# Minibinder substitutions against S-adenosylmethionine decarboxylase proenzyme

The target is S-adenosylmethionine decarboxylase proenzyme from Actinomycetes.

Target sequence: MTSYDFSGVHVMADVYEIDRDAVDDEALIISGLTRGINRSGATLCGTQVKRFSPSGLTALFLLSESHVSVHTYPEQNSLFFDAFTCGSTCDPVLIVEELLAALGPCKHRMKVVNRGVEEARHAVNLALALR

Starting minibinder: MKKLTPEQRDDLRFYLLAMAHHAQAIALLVEDPDIGSPQVRGVLERKLADLEAVADVTEEEFGPEMVAPYRAFLERVR

The two are predicted to dock like this:
Amino acid sequence: MTSYDFSGVHVMADVYEIDRDAVDDEALIISGLTRGINRSGATLCGTQVKRFSPSGLTALFLLSESHVSVHTYPEQNSLFFDAFTCGSTCDPVLIVEELLAALGPCKHRMKVVNRGVEEARHAVNLALALR
Amino acid sequence: MKKLTPEQRDDLRFYLLAMAHHAQAIALLVEDPDIGSPQVRGVLERKLADLEAVADVTEEEFGPEMVAPYRAFLERVR
């Protein structure tokens, strides 16, 4: 019945002109991403966070067969985000939507890529859609 | 010296940020206590492919010098 369809959706987003208080607020970012993961239908398996001096963080959310990651650049009022979810039941765009809602006023540039796994070498070249 | 269009400058910025982002995620994954598990290794392999895909596009459009540090990083991790 359900087979692993190794196809999936990859969202990458450059988010900028974020209020400094929002981009520096780890709890706000983590809660927004967690809400988005829940809405997306993905199962959260673990979270890693590394904080940097004087500011900034990297967070990685391990999902069953996929991931969400974010790195913040508070000195530049920006962050970069990506999420990959496999299967047809998860929507990683919902994850970025919840993050954007949590951050408040900001600008972003987003790329959404549908990816297959059957041609592993050619899966690397699916990034051409990012152009 | 080649002058980039506004769209080329935006694309280059995006690709450079994306590569840096993927490399940072990979650095976290290689230090994960569960790195031996199939789940963590699978995510690591996917992030390596993500970095390589962006590097391929960046090199094609902007030349190999833009991606050289990330190519070296990929060789060390693999």

All structures and outcomes here are computational predictions about the interface, not measurements.

## Y15T+K47E

Y15T+K47E is a poorer predicted binder than the starting design, which remains the reference (the best design so far). Binder Tyr15 only grazes target Leu130, whereas binder Lys47 hydrogen-bonds to target His67 and forms a salt bridge with Asp82. The variant cannot be placed reliably. Glutamate probably repels that aspartate, though the substitutions are not separated.

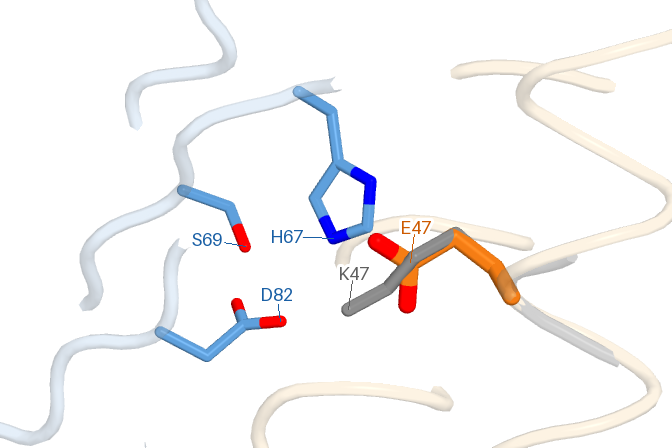
K47E overlaid on the reference pose near target His67, Ser69 and Asp82, with the old side chain gray, the new one orange and target residues blue. Dashes in these pictures mark polar contacts in a single prediction; the discussion ignores those that don't recur across predictions.

## L17M+R46Q

L17M+R46Q is predicted to be helpful and becomes the reference. Binder Met17 keeps leucine's contact with target Phe80 and trades Tyr73 for Asp14. Binder Arg46 lies against target Phe84, while the shorter, neutral Gln46 hydrogen-bonds to target His67. The pose also shifts, so the gain cannot be assigned to either substitution.

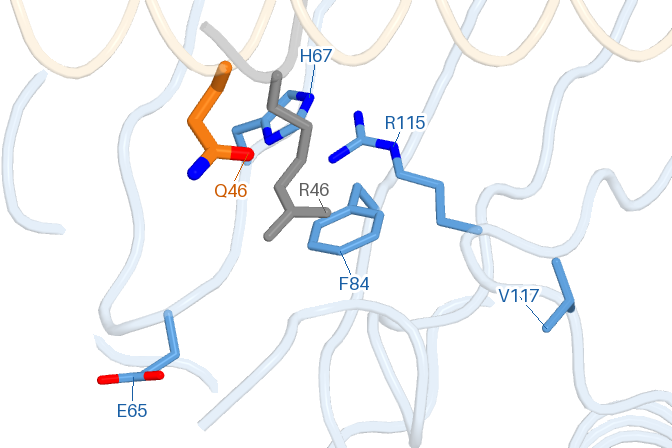
R46Q with target Glu65, His67, Phe84, Arg115 and Val117.

## F14A+V54F

F14A+V54F is a much poorer predicted binder, with no dependable pose. In the reference, binder Phe14 covers target Met12, Ala13, Asp14, Phe80 and Lys111, a stretch of sheet that alanine is too small to span. Binder Val54 also touches target Met12, and a ring there may add crowding.

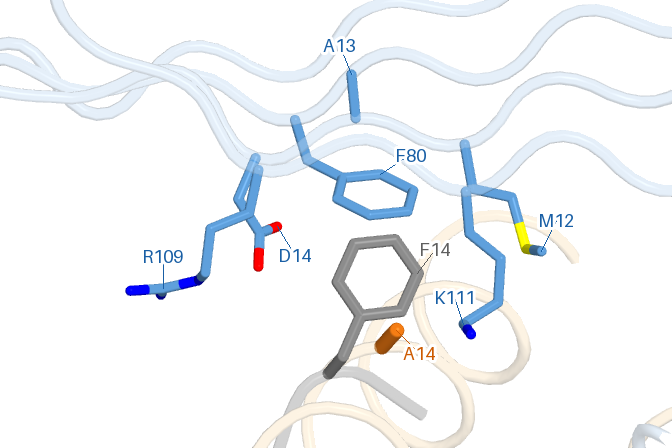
F14A with target Met12, Ala13, Asp14, Phe80, Arg109 and Lys111.

## H22F+Q24N

H22F+Q24N gives a much better predicted binder and is carried forward. Binder His22 touches only target Asp82, but Phe22 also reaches Met12, plausibly a good nonpolar partner for its ring. Binder Asn24 stays against target His71 and hydrogen-bonds to it, replacing glutamine's bond to Tyr73. The pose shifts again, and the share of each substitution is unknown.

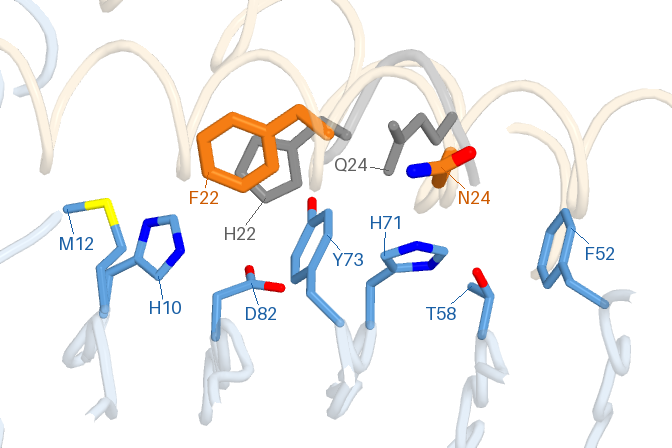
H22F+Q24N with target His10, Met12, Phe52, Thr58, His71, Tyr73 and Asp82.

## D11I

D11I is predicted to be harmful. Binder Asp11 forms a salt bridge with target Arg109, while isoleucine finds no lasting partner. The backbone hydrogen bond between binder Asp10 and the same arginine also goes, suggesting that the charge pair helps hold this end of the first helix.

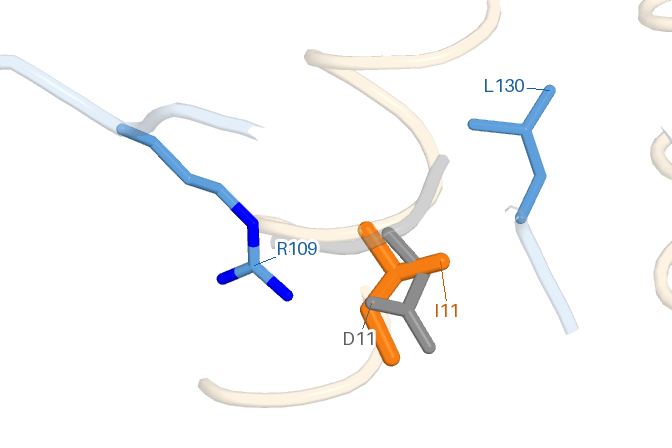
D11I with target Arg109 and Leu130.

## L29A

With L29A, the design is a far poorer predicted binder and its placement becomes uncertain. Binder Leu29, near the end of the first helix, rests against Leu60 on the target's sheet. Alanine's methyl group is probably too short to maintain this hydrophobic contact.

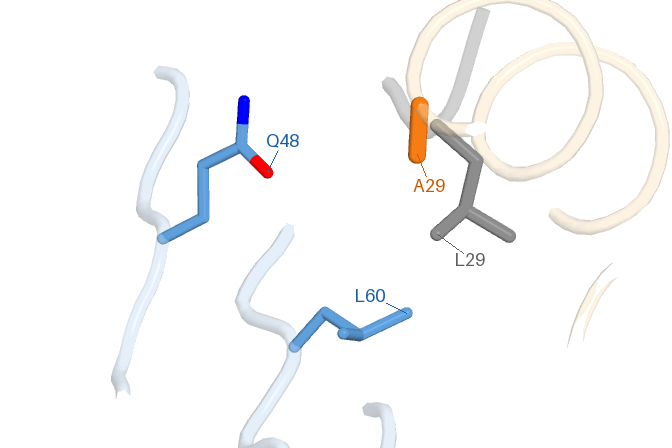
L29A overlaid on the reference pose near target Gln48 and Leu60.

## M17T+N24L+D50W

M17T+N24L+D50W is predicted to be very harmful. In the reference, binder Met17 lies against target Tyr73 and Phe80, binder Asn24 hydrogen-bonds to target His71, and binder Asp50 pairs with target Arg115. Threonine has less reach, leucine cannot make that hydrogen bond, and tryptophan brings bulk to a charged site. Any of these could explain why no reliable complex emerges.

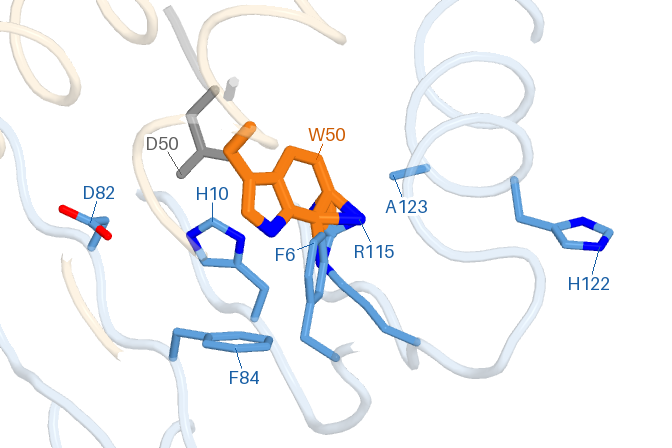
D50W with target Phe6, His10, Asp82, Phe84, Arg115, His122 and Ala123.

## F14L+L28M+Q39N

F14L+L28M+Q39N also yields a much poorer predicted binder, without a trustworthy pose. Leucine at binder position 14 stays hydrophobic but lacks the broad ring that covers target Met12 and Phe80. Methionine puts a more flexible chain where binder Leu28 meets target Gln48, Lys50 and Thr58. Asparagine may fall short of binder Gln39's hydrogen bond to the backbone of target Leu63. Their separate costs are unknown.

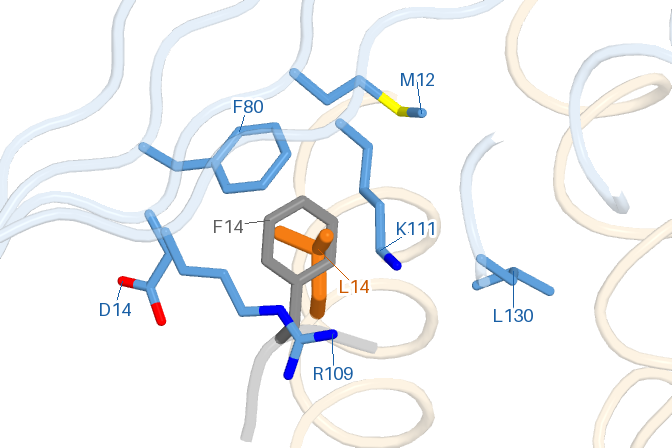
F14L with target Met12, Asp14, Phe80, Arg109, Lys111 and Leu130.

## A20P

A20P makes a better predicted binder and is the new reference. Binder Ala20 only brushes target Tyr73, while proline settles against it. Nearby, the backbone of binder Met17 gains a hydrogen bond to that tyrosine. Binder His21 gains one to the backbone of target His71, although binder Asn24 loses its bond to His71.

Proline usually disrupts helices because it has no backbone NH. Here the snug fit against an aromatic ring, perhaps with a small adjustment of the helix, seems to outweigh that cost.

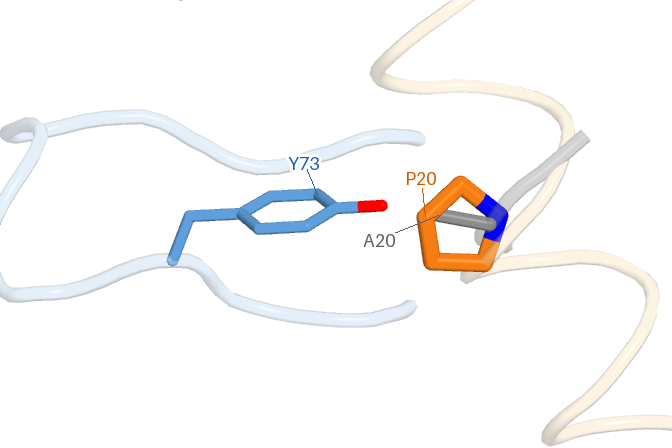
A20P with target Tyr73.

## A18W+V57G

A18W+V57G is predicted to be strongly harmful, leaving the binder's position unresolved. Binder Ala18 sits directly against target Phe80, where tryptophan probably has no room. Glycine removes binder Val57's contacts with target Ala127, Leu130 and Arg131 and may also loosen the second helix.

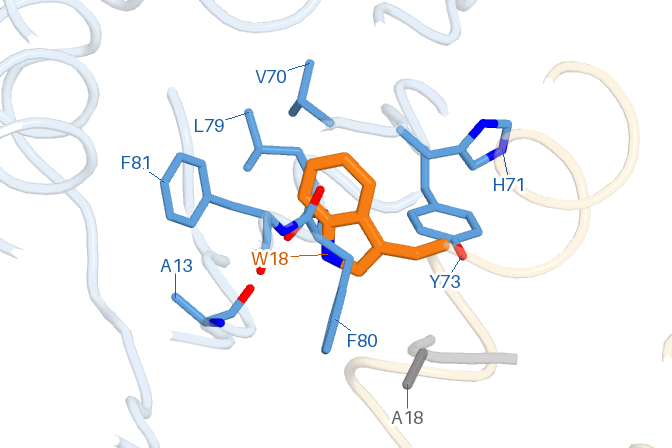
A18W overlaid on the reference pose near target Ala13, Val70, His71, Tyr73, Leu79, Phe80 and Phe81.

## L29V+D50N+M66L

The combination L29V+D50N+M66L is predicted to be helpful, and all three substitutions enter the reference. Binder Val29 still reaches target Leu60, so a smaller branched side chain appears sufficient. Binder Asp50 pairs with target Arg115 but also sits close to the like charge of target Asp82. Asn50 hydrogen-bonds to the arginine and keeps the contact with target Leu126, without that repulsion.

Neither methionine nor leucine at binder position 66 makes a stable target contact. Charge relief is a plausible source of the gain, but it is not tested alone.

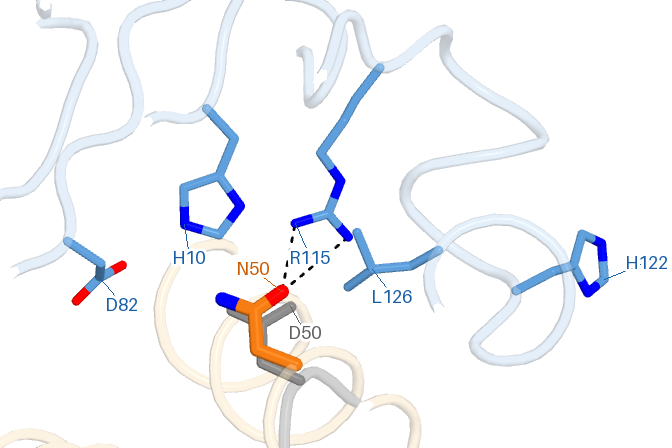
D50N with target His10, Asp82, Arg115, His122 and Leu126.

## K47I

K47I alone is enough to give a far poorer predicted binder with no reliable placement. In the reference, binder Lys47 hydrogen-bonds to target His67 and Ser69 and forms a salt bridge with Asp82. Isoleucine can do none of this and probably leaves those polar groups without a partner.

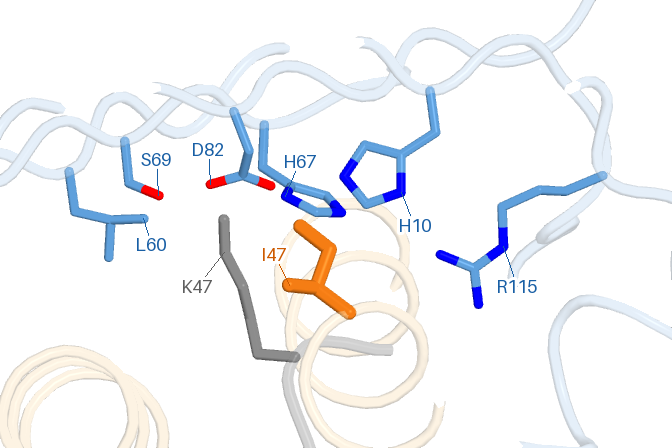
K47I overlaid on the reference pose near target His10, Leu60, His67, Ser69, Asp82 and Arg115.

## D56K+E60H

For D56K+E60H, the predicted effect is very harmful, and the pose is uncertain. Binder Asp56 has no persistent target contact, but binder Glu60 forms a salt bridge with target Arg131. The pair removes that bridge and makes this end of the second helix more positive, which likely suits the arginine poorly.

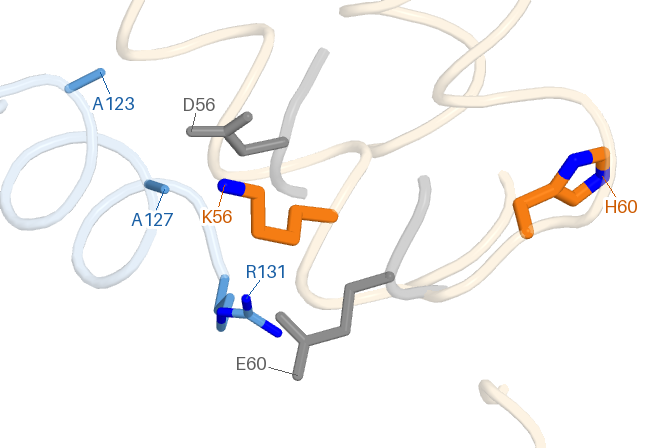
D56K+E60H overlaid on the reference pose near target Ala123, Ala127 and Arg131.

## N24A+K47E

N24A+K47E is a much poorer predicted binder that cannot be positioned with confidence. Alanine trims the side chain with which binder Asn24 touches target Thr58 and His71. Glutamate at binder position 47 would again face target Asp82 with a like charge. Given K47I, losing the lysine could suffice, so the cost of N24A is unclear.

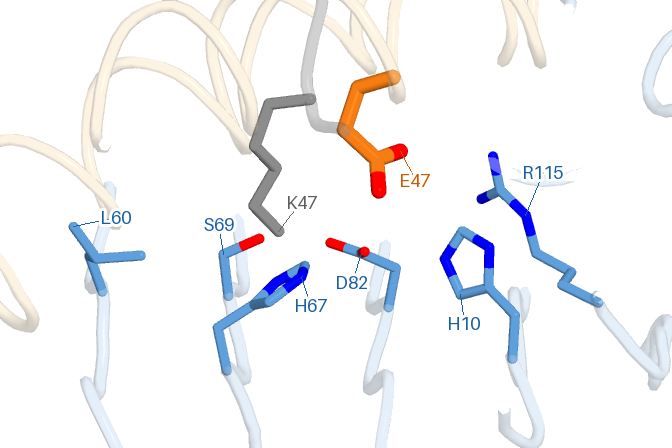
K47E overlaid on the reference pose near target His10, Leu60, His67, Ser69, Asp82 and Arg115.

## P20A+N24D

P20A+N24D is predicted to be highly harmful. It gives up binder Pro20's fit against target Tyr73 and puts a negative charge where binder Asn24 meets target Thr58 and His71. Earlier references hold a pose with Ala20 and this design does not, which casts suspicion on the aspartate without isolating it.

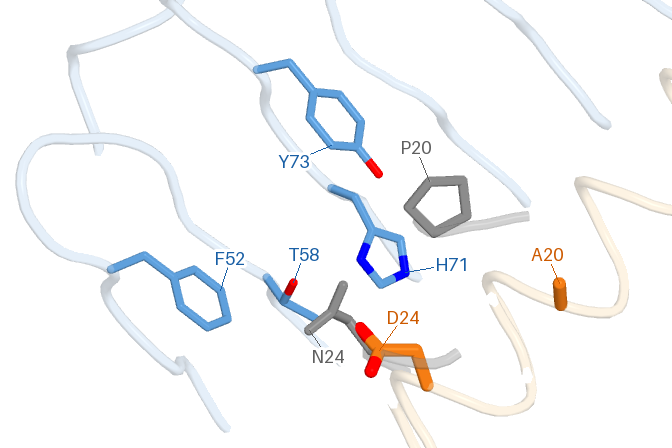
P20A+N24D with target Phe52, Thr58, His71 and Tyr73.

## D10W+H21T+E60W

D10W+H21T+E60W produces a far poorer predicted binder, with no credible pose. Binder His21 nestles among target Val70, His71, Phe80 and Phe81 and hydrogen-bonds to Ser69, Asp82 and the sheet's backbone. Threonine is unlikely to reach all these partners. The tryptophans may contribute too, replacing binder Asp10 beside target Arg109 and binder Glu60 opposite target Arg131.

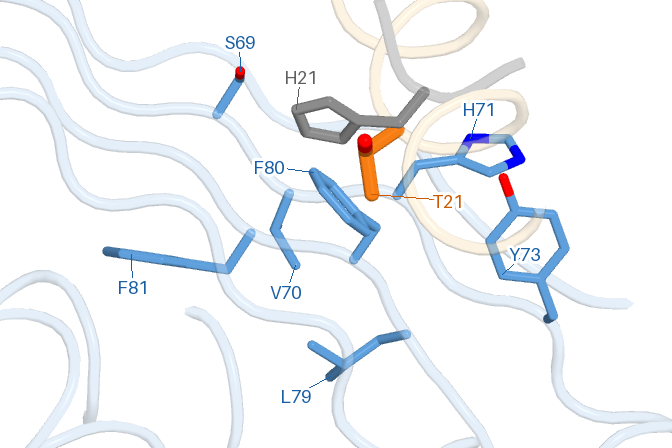
H21T overlaid on the reference pose near target Ser69, Val70, His71, Tyr73, Leu79, Phe80 and Phe81.

## F14N

On its own, F14N is predicted to be very harmful, and the complex is no longer well defined. Binder Phe14 spans target Met12, Asp14, Phe80, Arg109 and Lys111, which small, polar asparagine probably cannot cover. Together with the designs carrying alanine or leucine here, this points to a need for a large ring.

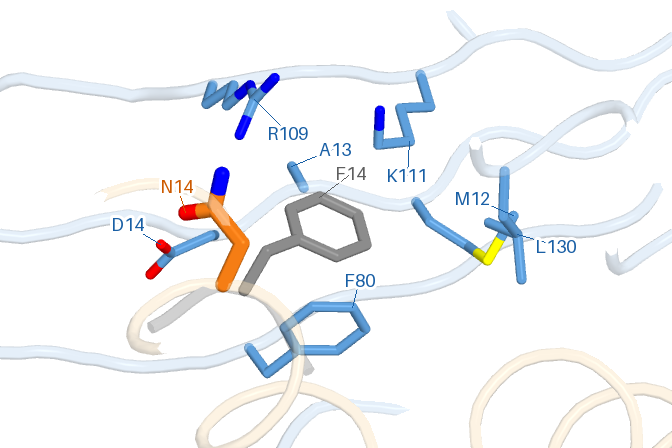
F14N overlaid on the reference pose near target Met12, Ala13, Asp14, Phe80, Arg109, Lys111 and Leu130.

## Final design

The best design carries L17M+A20P+H22F+Q24N+L29V+R46Q+D50N+M66L. It is a much better predicted binder than the starting design, and its interface is modelled with confidence.

Final sequence: MKKLTPEQRDDLRFYLMAMPHFANAIALVVEDPDIGSPQVRGVLEQKLANLEAVADVTEEEFGPELVAPYRAFLERVR

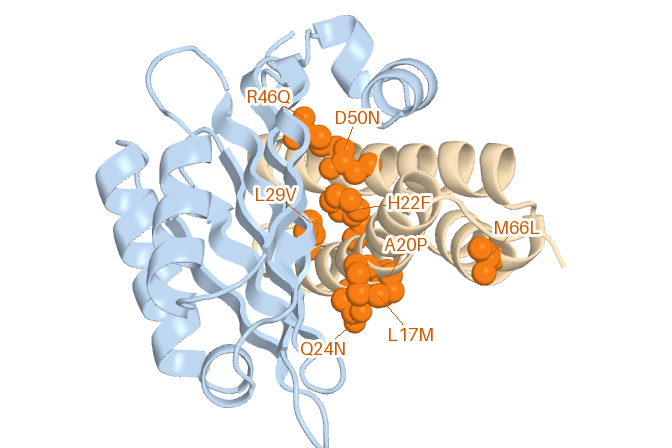
The final complex, with the target pale blue, the binder pale orange and the side chains that differ from the start as orange spheres.

## What the target wants from a binder

The predictions favor a first helix that covers the nonpolar parts of the target's sheet. Single substitutions support a large aromatic residue at binder position 14 over target Met12 and Phe80, proline at 20 against target Tyr73, and more than alanine at 29 against target Leu60, where leucine or valine serves. Combined substitutions suggest, less firmly, a small residue at binder position 18, histidine at 21, phenylalanine at 22 and a neutral amide at 24.

They also favor matched charges. The clearest cases are binder Lys47 beside target His67, Ser69 and Asp82, and binder Asp11 opposite target Arg109. The top design also has binder Glu60 opposite target Arg131, Gln46 bonded to target His67, and Asn50 bonded to target Arg115, though none is tested alone.

The predictions argue against shrinking the side chain at binder position 14, cutting 29 back to alanine, or replacing the salt bridges at 11 and 47 with hydrophobic residues. Negative charge near target Asp82 and bulk at binder position 18 also look best avoided.